# Minibinder edits against a Morganellaceae fimbrial protein

The target is a fimbrial protein from Morganellaceae.

Target sequence: MNKSKYFILPIFLYLLSGTARAVDINIAITGAIYVPPCVVNNNIPIQFSFNQIMTYKVDGQTSAITKNIPITCTYFKGSPYVKVSGIQLAGAPDNVLKVSADSVNSNRFGLALYQGESVDENNPLRLNGSAPRGYAITKGFSNTGQDRSQFTITAVPFKTGTADLSPGNFTASASLSIVYN

Starting binder: DDEEEEEEEEEEDDEQAEFMALQLLAAESAYQRAFASGSPDAFRLYLEYMAVDDAFDAFSDEVQRKRRRRRRRRQ

The predicted pose of the binder on its target:
Amino acid sequence: MNKSKYFILPIFLYLLSGTARAVDINIAITGAIYVPPCVVNNNIPIQFSFNQIMTYKVDGQTSAITKNIPITCTYFKGSPYVKVSGIQLAGAPDNVLKVSADSVNSNRFGLALYQGESVDENNPLRLNGSAPRGYAITKGFSNTGQDRSQFTITAVPFKTGTADLSPGNFTASASLSIVYN
Amino acid sequence: DDEEEEEEEEEEDDEQAEFMALQLLAAESAYQRAFASGSPDAFRLYLEYMAVDDAFDAFSDEVQRKRRRRRRRRQ
Repeated sequence: MNKSKYFILPIFLYLLSGTARAVDINIAITGAIYVPPCVVNNNIPIQFSFNQIMTYKVDGQTSAITKNIPITCTYFKGSPYVKVSGIQLAGAPDNVLKVSADSVNSNRFGLALYQGESVDENNPLRLNGSAPRGYAITKGFSNTGQDRSQFTITAVPFKTGTADLSPGNFTASASLSIVYN
Repeated sequence: DDEEEEEEEEEEDDEQAEFMALQLLAAESAYQRAFASGSPDAFRLYLEYMAVDDAFDAFSDEVQRKRRRRRRRRQ
């Protein structure tokens, strides 16, 4: 009588161990959550360099820089979404990236980011956004639904408060991820 | 003194943000390569990428909460 329960136990344990699916192909099949993000800027950080800024002209409109960023995707069904990971400048709108401090004005100075070729308040490039994908792209994306495309963004110097900034050089970088959903 | 201490903390936060942004790019790139090659590591690298992304979001939120509290105190 006791011999039969030993045979049943090994079979039961085998069935339980067969349910582990840690390397399941769901990543390759499931929708936008498991779709790999596009390759952005050939996996090089996007940098904005402003060699000299006229401190009285930091008005969120002048001295803008536009970049055309190459995008390569292996999955390109649906619509493209963008997440910009960065620190928002305190007291500024949610599309204003804080600059890495190399001046006494670091808490007051940032880059306002926009989708497309211009400073366009109807098409802000907002930071962070809803996990995991950020925000829908509304402007500046070429060749939607193709493996090779470009995303155009515009960055412009921005300050909080009314006092002039100290003159100086600065850089800012952002982590930008694009995925189709 | 409080202004000087706040400036040092902000510089540290900025350096940390740059470091975490590079970590995020590296994790994303590793996952992209593993997915494209059909590597058995792809799911592990996806989870690592998601963890780094979540950590950056949490850090960014904490930095924003600290800065909003300081502005309220000064007003």

All structures and binding outcomes here are computer predictions, not measurements.

## Trial 1

Following Gln32 to Asn and Tyr46 to Phe, the binder is predicted to bind less tightly than the starting design. Gln32 hydrogen-bonds to target Asn43 and the backbone of Pro37 and Cys38, and Tyr46 to the backbone of target Ile33. A shorter amide and a missing hydroxyl could forfeit these bonds, but the variant cannot be placed reliably.

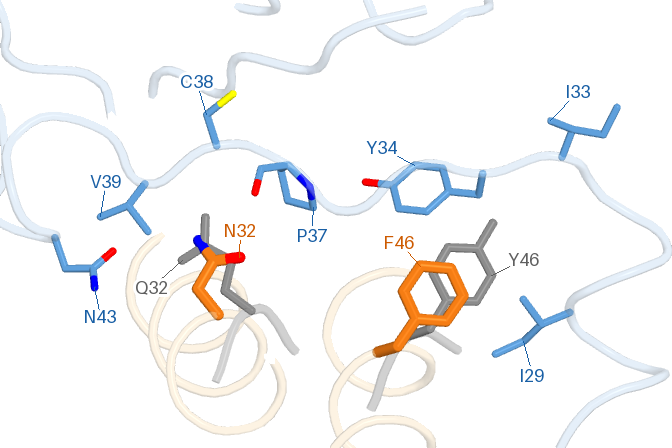
Gln32 to Asn and Tyr46 to Phe near target Ile33, Pro37 and Asn43, with old side chains gray, new ones orange and target residues blue. The close-ups each come from a single predicted structure, whose polar contacts are dashed; the description keeps to bonds found in a majority of the models.

## Trial 2

With Leu25 to Ser and Tyr46 to Ile, predicted binding gets much worse. Leu25 rests against target Asn43 and Pro45, and Tyr46 against target Tyr34. Both replacements offer less nonpolar surface, a plausible cost, although the modelled complex is too uncertain to confirm it.

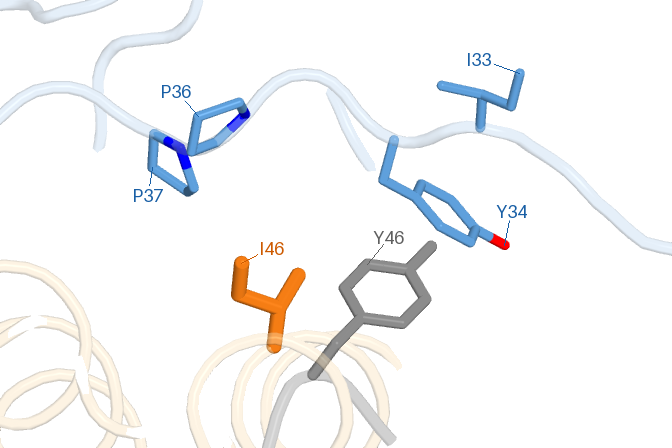
Tyr46 to Ile near target Ile33 and Tyr34.

## Trial 3

For Glu28 to Gln and Tyr49 to Trp, modelled binding improves greatly. Both original residues touch target Pro37 and hydrogen-bond to Ser177. Gln28, in the first helix, instead bonds to the backbone of target Leu176, while Trp49, in the second, lies against Pro37 and Ser177.

An amide can donate a hydrogen bond where a carboxylate cannot, and the larger ring probably covers this uncharged patch better. Their contributions are not separated, and both edits carry forward.

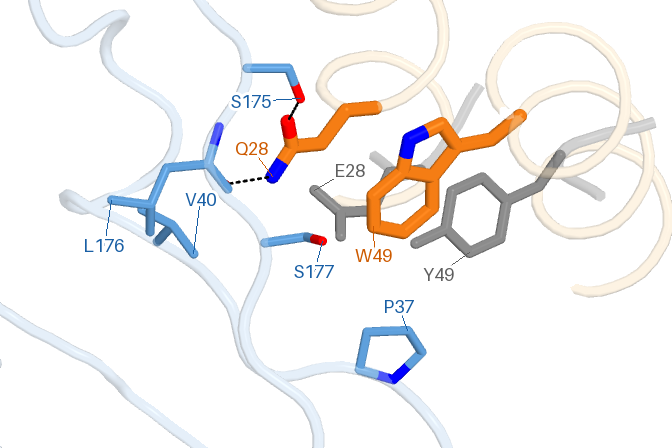
Glu28 to Gln and Tyr49 to Trp near target Pro37, Leu176 and Ser177.

## Trial 4

Ser29 to Gly and Tyr46 to Phe are expected to lower affinity relative to the best design so far, from trial 3. Ser29 hydrogen-bonds to target Asn43, which Gly29 only grazes, while Phe46 keeps tyrosine's contacts with target Tyr34 and Pro37. Glycine may destabilize the helix, or the tyrosine hydroxyl may matter in ways the contacts do not show.

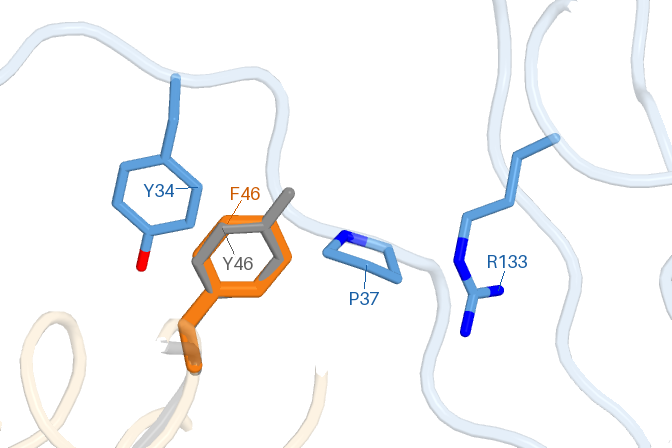
Tyr46 to Phe near target Tyr34 and Pro37.

## Trial 5

After Glu10 to Ile and Ser29 to Asp, the binder is predicted to bind about as tightly as the best design so far. Ile10 trades a salt bridge to target Lys98 for nonpolar contact with Ala90, and Asp29 loses the bonds to target Asn43. New hydrogen bonds elsewhere, including binder Glu11 to target Asn107, may compensate. Neither edit is kept.

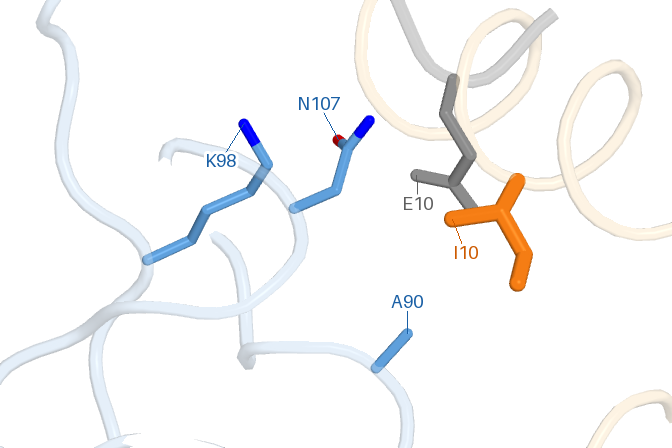
Glu10 to Ile near target Ala90 and Lys98.

## Trial 6

With Tyr31 to Arg, Asp53 to Thr and Arg67 to Lys, computed binding gets far worse. Tyr31 lies against target Tyr34 and Pro37, Asp53 pairs with target Lys83, and Arg67 bonds to the backbone of target Gln88. Removing an aromatic ring and a complementary charge could both hurt, but no dependable arrangement emerges to show the cause.

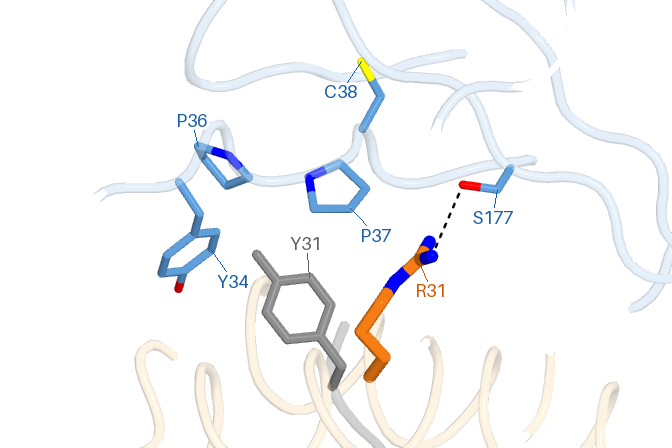
Tyr31 to Arg near target Tyr34 and Pro37.

## Trial 7

For Phe43 to Ile, Trp49 to Tyr and Phe56 to Leu, predicted binding suffers badly. Ile43 keeps target Tyr34 but loses Ala32, and Tyr49 loses target Pro37. Leu56 scarcely reaches target Ser85, whereas phenylalanine spans Ser85, Gly86 and Ile87. The binder also shifts, suggesting that these large rings together help seat it.

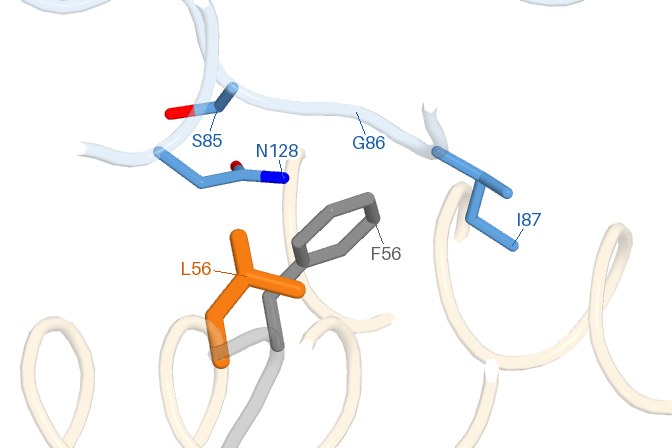
Phe56 to Leu near target Ser85, Gly86 and Ile87.

## Trial 8

Glu10 to Asp and Phe35 to Tyr are expected to lower affinity sharply. The shorter Asp10 loses the salt bridge to target Lys98. Tyr35 still touches target Pro36 and Thr74 and adds a hydrogen bond to Thr74. However, binder Gln32 loses its bonds to target Val40 and Asn43, and Arg67 its bond to Gln88, which may outweigh that gain.

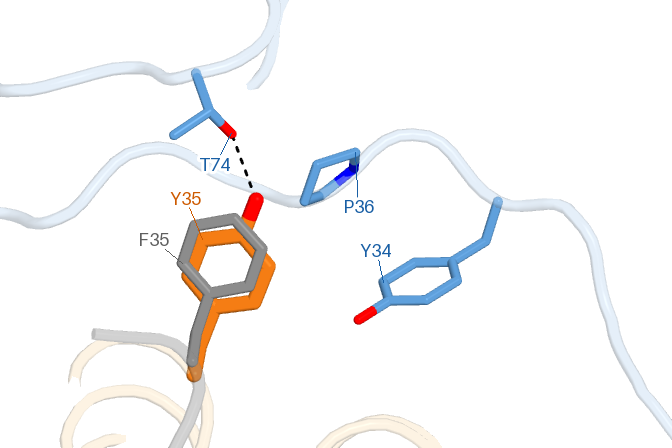
Phe35 to Tyr near target Pro36 and Thr74.

## Trial 9

Following Glu11 to Lys and Phe35 to Ala, the binder is predicted to bind less tightly. Glu11 only brushes target Ser103, and Lys11 finds no lasting partner. Ala35 gives up the ring's contacts with target Pro36 and Thr74, and binder Glu10 separates from target Lys98. Lost packing and added positive charge may both contribute.

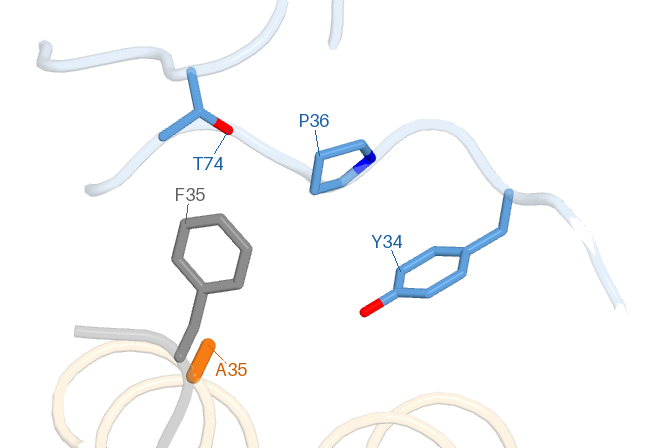
Phe35 to Ala near target Pro36 and Thr74.

## Trial 10

With Glu10 to Asn, Phe35 to Val and Tyr46 to Phe, modelled binding gets much worse. Asn10 loses target Lys98 and Val35 loses target Pro36 and Thr74, while Phe46 preserves its packing. Binder Asp14 and Ser29 also lose their links to target Lys98 and Asn43, so the cost may be spread along the first helix.

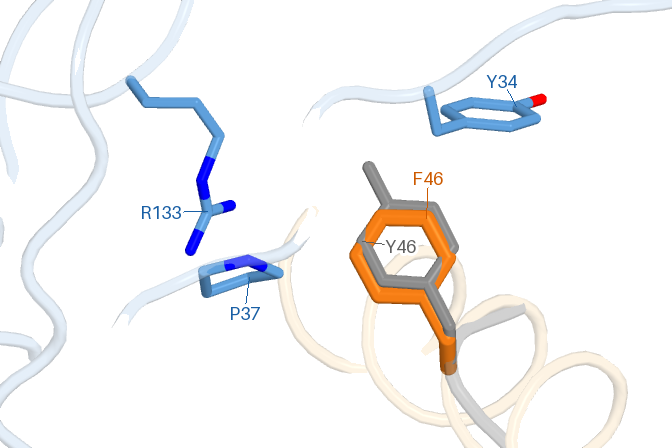
Tyr46 to Phe near target Tyr34 and Pro37.

## Trial 11

For Asp14 to Ser, Leu25 to Ile and Phe43 to Tyr, predicted binding improves. Ile25 adds target Ala174 to leucine's contact with Ser175, and Tyr43 retains target Ala32 and Tyr34. Ser14 still touches target Lys98, although the salt bridges from binder positions 10 and 14 disappear, so these appear dispensable.

Isoleucine's branched shape may fit this surface better, but no edit is isolated. All three carry forward into the best design so far.

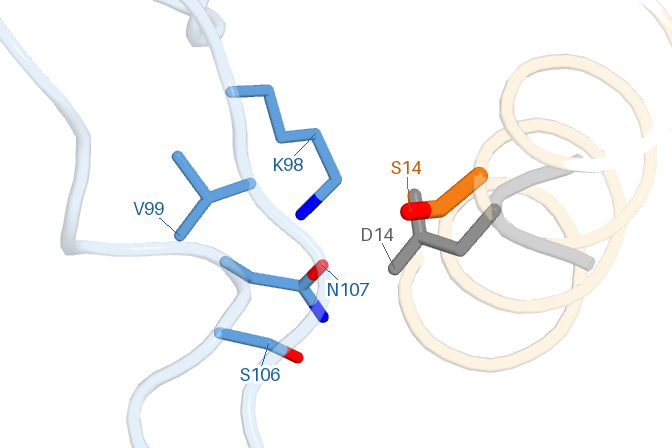
Asp14 to Ser near target Lys98.

## Trial 12

Ile25 to Ala and Tyr43 to Trp are expected to lower affinity. Ala25 no longer reaches target Ala174 or Ser175, and the larger Trp43 gains no partners beyond target Ala32 and Tyr34. As with serine in trial 2, a small side chain at binder position 25 probably leaves useful surface uncovered.

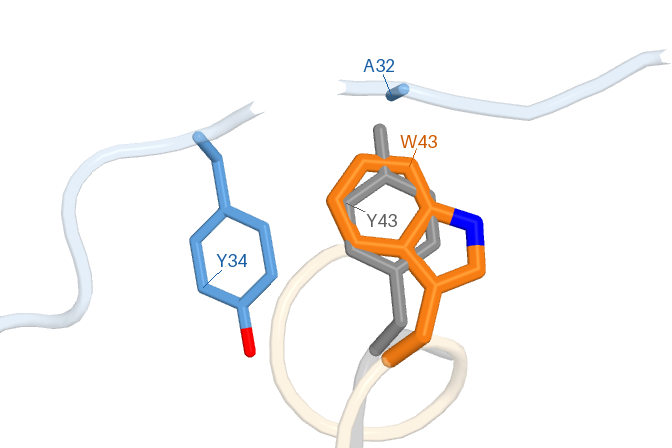
Tyr43 to Trp near target Ala32 and Tyr34.

## Trial 13

After Phe35 to Ala, Tyr46 to Phe and Asp53 to Phe, the binder is predicted to bind far less tightly. Ala35 again loses its contacts, while Phe46 keeps its packing. Phe53 touches target Lys83 but cannot reproduce aspartate's salt bridge to it or hydrogen bond to Ser85. Together with trial 6, this suggests that the site prefers an acid.

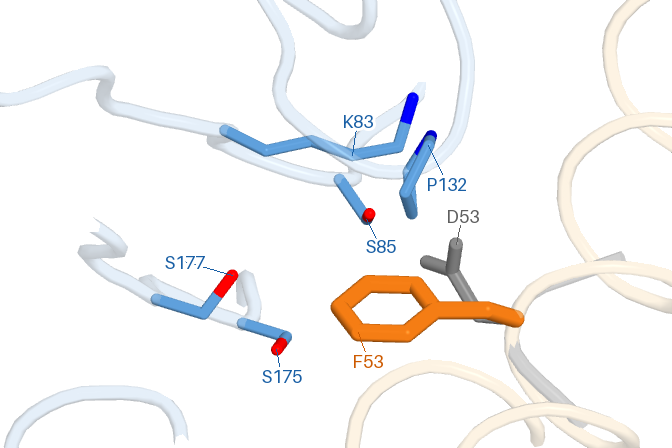
Asp53 to Phe near target Lys83 and Ser85.

## Trial 14

With Ile25 to Met, Phe35 to Val and Tyr43 to Phe, computed binding stays about where it was. Met25 keeps target Ser175 and exchanges Ala174 for Pro45, and Phe43 matches tyrosine's contacts. Val35 loses target Pro36 and Thr74, so that packing is either not essential or offset here, perhaps by methionine's reach. These edits are not kept.

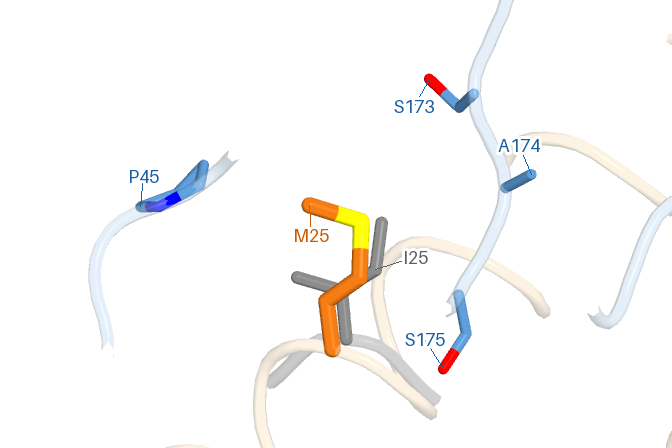
Ile25 to Met near target Pro45, Ala174 and Ser175.

## Trial 15

For Glu18 to Lys and Tyr46 to Ile, predicted binding suffers greatly. Lys18 loses glutamate's hydrogen bonds to target Ser100 and Ser173, whose hydroxyls suit a carboxylate. Ile46 still touches target Tyr34 and Pro37, but binder Tyr43 loses target Ala32. Either the charge reversal or the missing ring could be responsible.

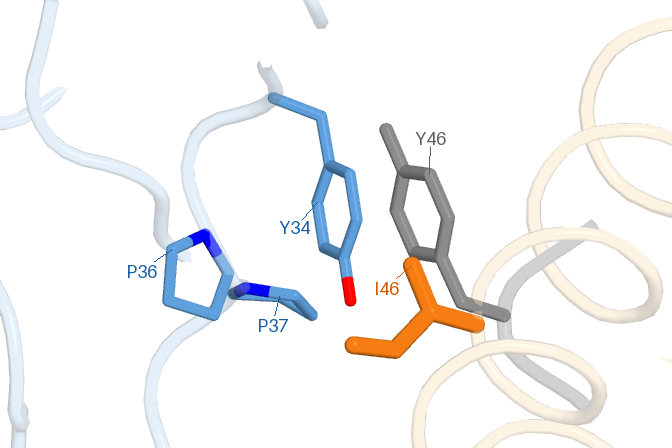
Tyr46 to Ile near target Tyr34 and Pro37.

## Final design and target preferences

The overall best design comes from trial 11 and carries Ser14, Ile25, Gln28, Tyr43 and Trp49. It is predicted to bind far more tightly than the starting design, with a confidently modelled interface.

Final binder: DDEEEEEEEEEEDSEQAEFMALQLIAAQSAYQRAFASGSPDAYRLYLEWMAVDDAFDAFSDEVQRKRRRRRRRRQ

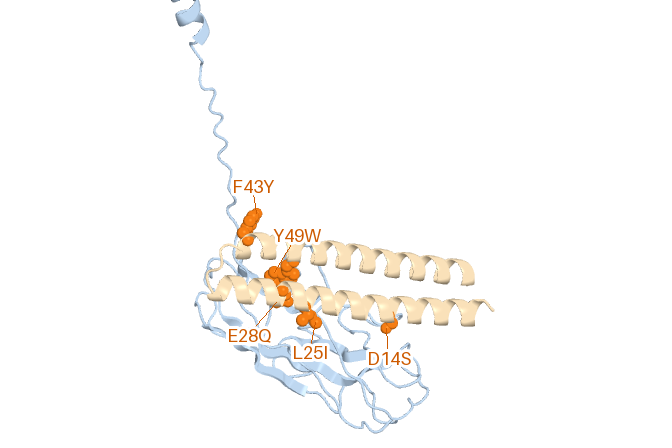
The final complex, with the target pale blue, the binder pale orange and side chains that differ from the start as orange spheres.

Because edits come in groups, preferences at single positions are inferences. The predictions favor aromatic binder residues along the target's Ala32 to Pro37 stretch: Tyr31, Tyr or Phe at 43, Tyr46 and Trp49, the last introduced together with Gln28. Phe35 is worth retaining, though one variant tolerates valine. They also favor Phe56 over target Ser85 to Ile87, and a sizeable nonpolar residue at binder position 25 beside target Ser175.

Among polar contacts, the favored design places Gln28 by target Ser175 and Leu176, Gln32 by Val40 and Asn43, Glu18 by Ser100 and Ser173, and Asp53 and Asp57 by Lys83. Salt bridges to target Lys98 appear optional.

The predictions disfavor combinations that shrink the rings of the second helix, put a small residue at binder position 25, or remove the acids at 18 or 53. Every variant replacing Tyr46 also fares worse, even when its packing survives.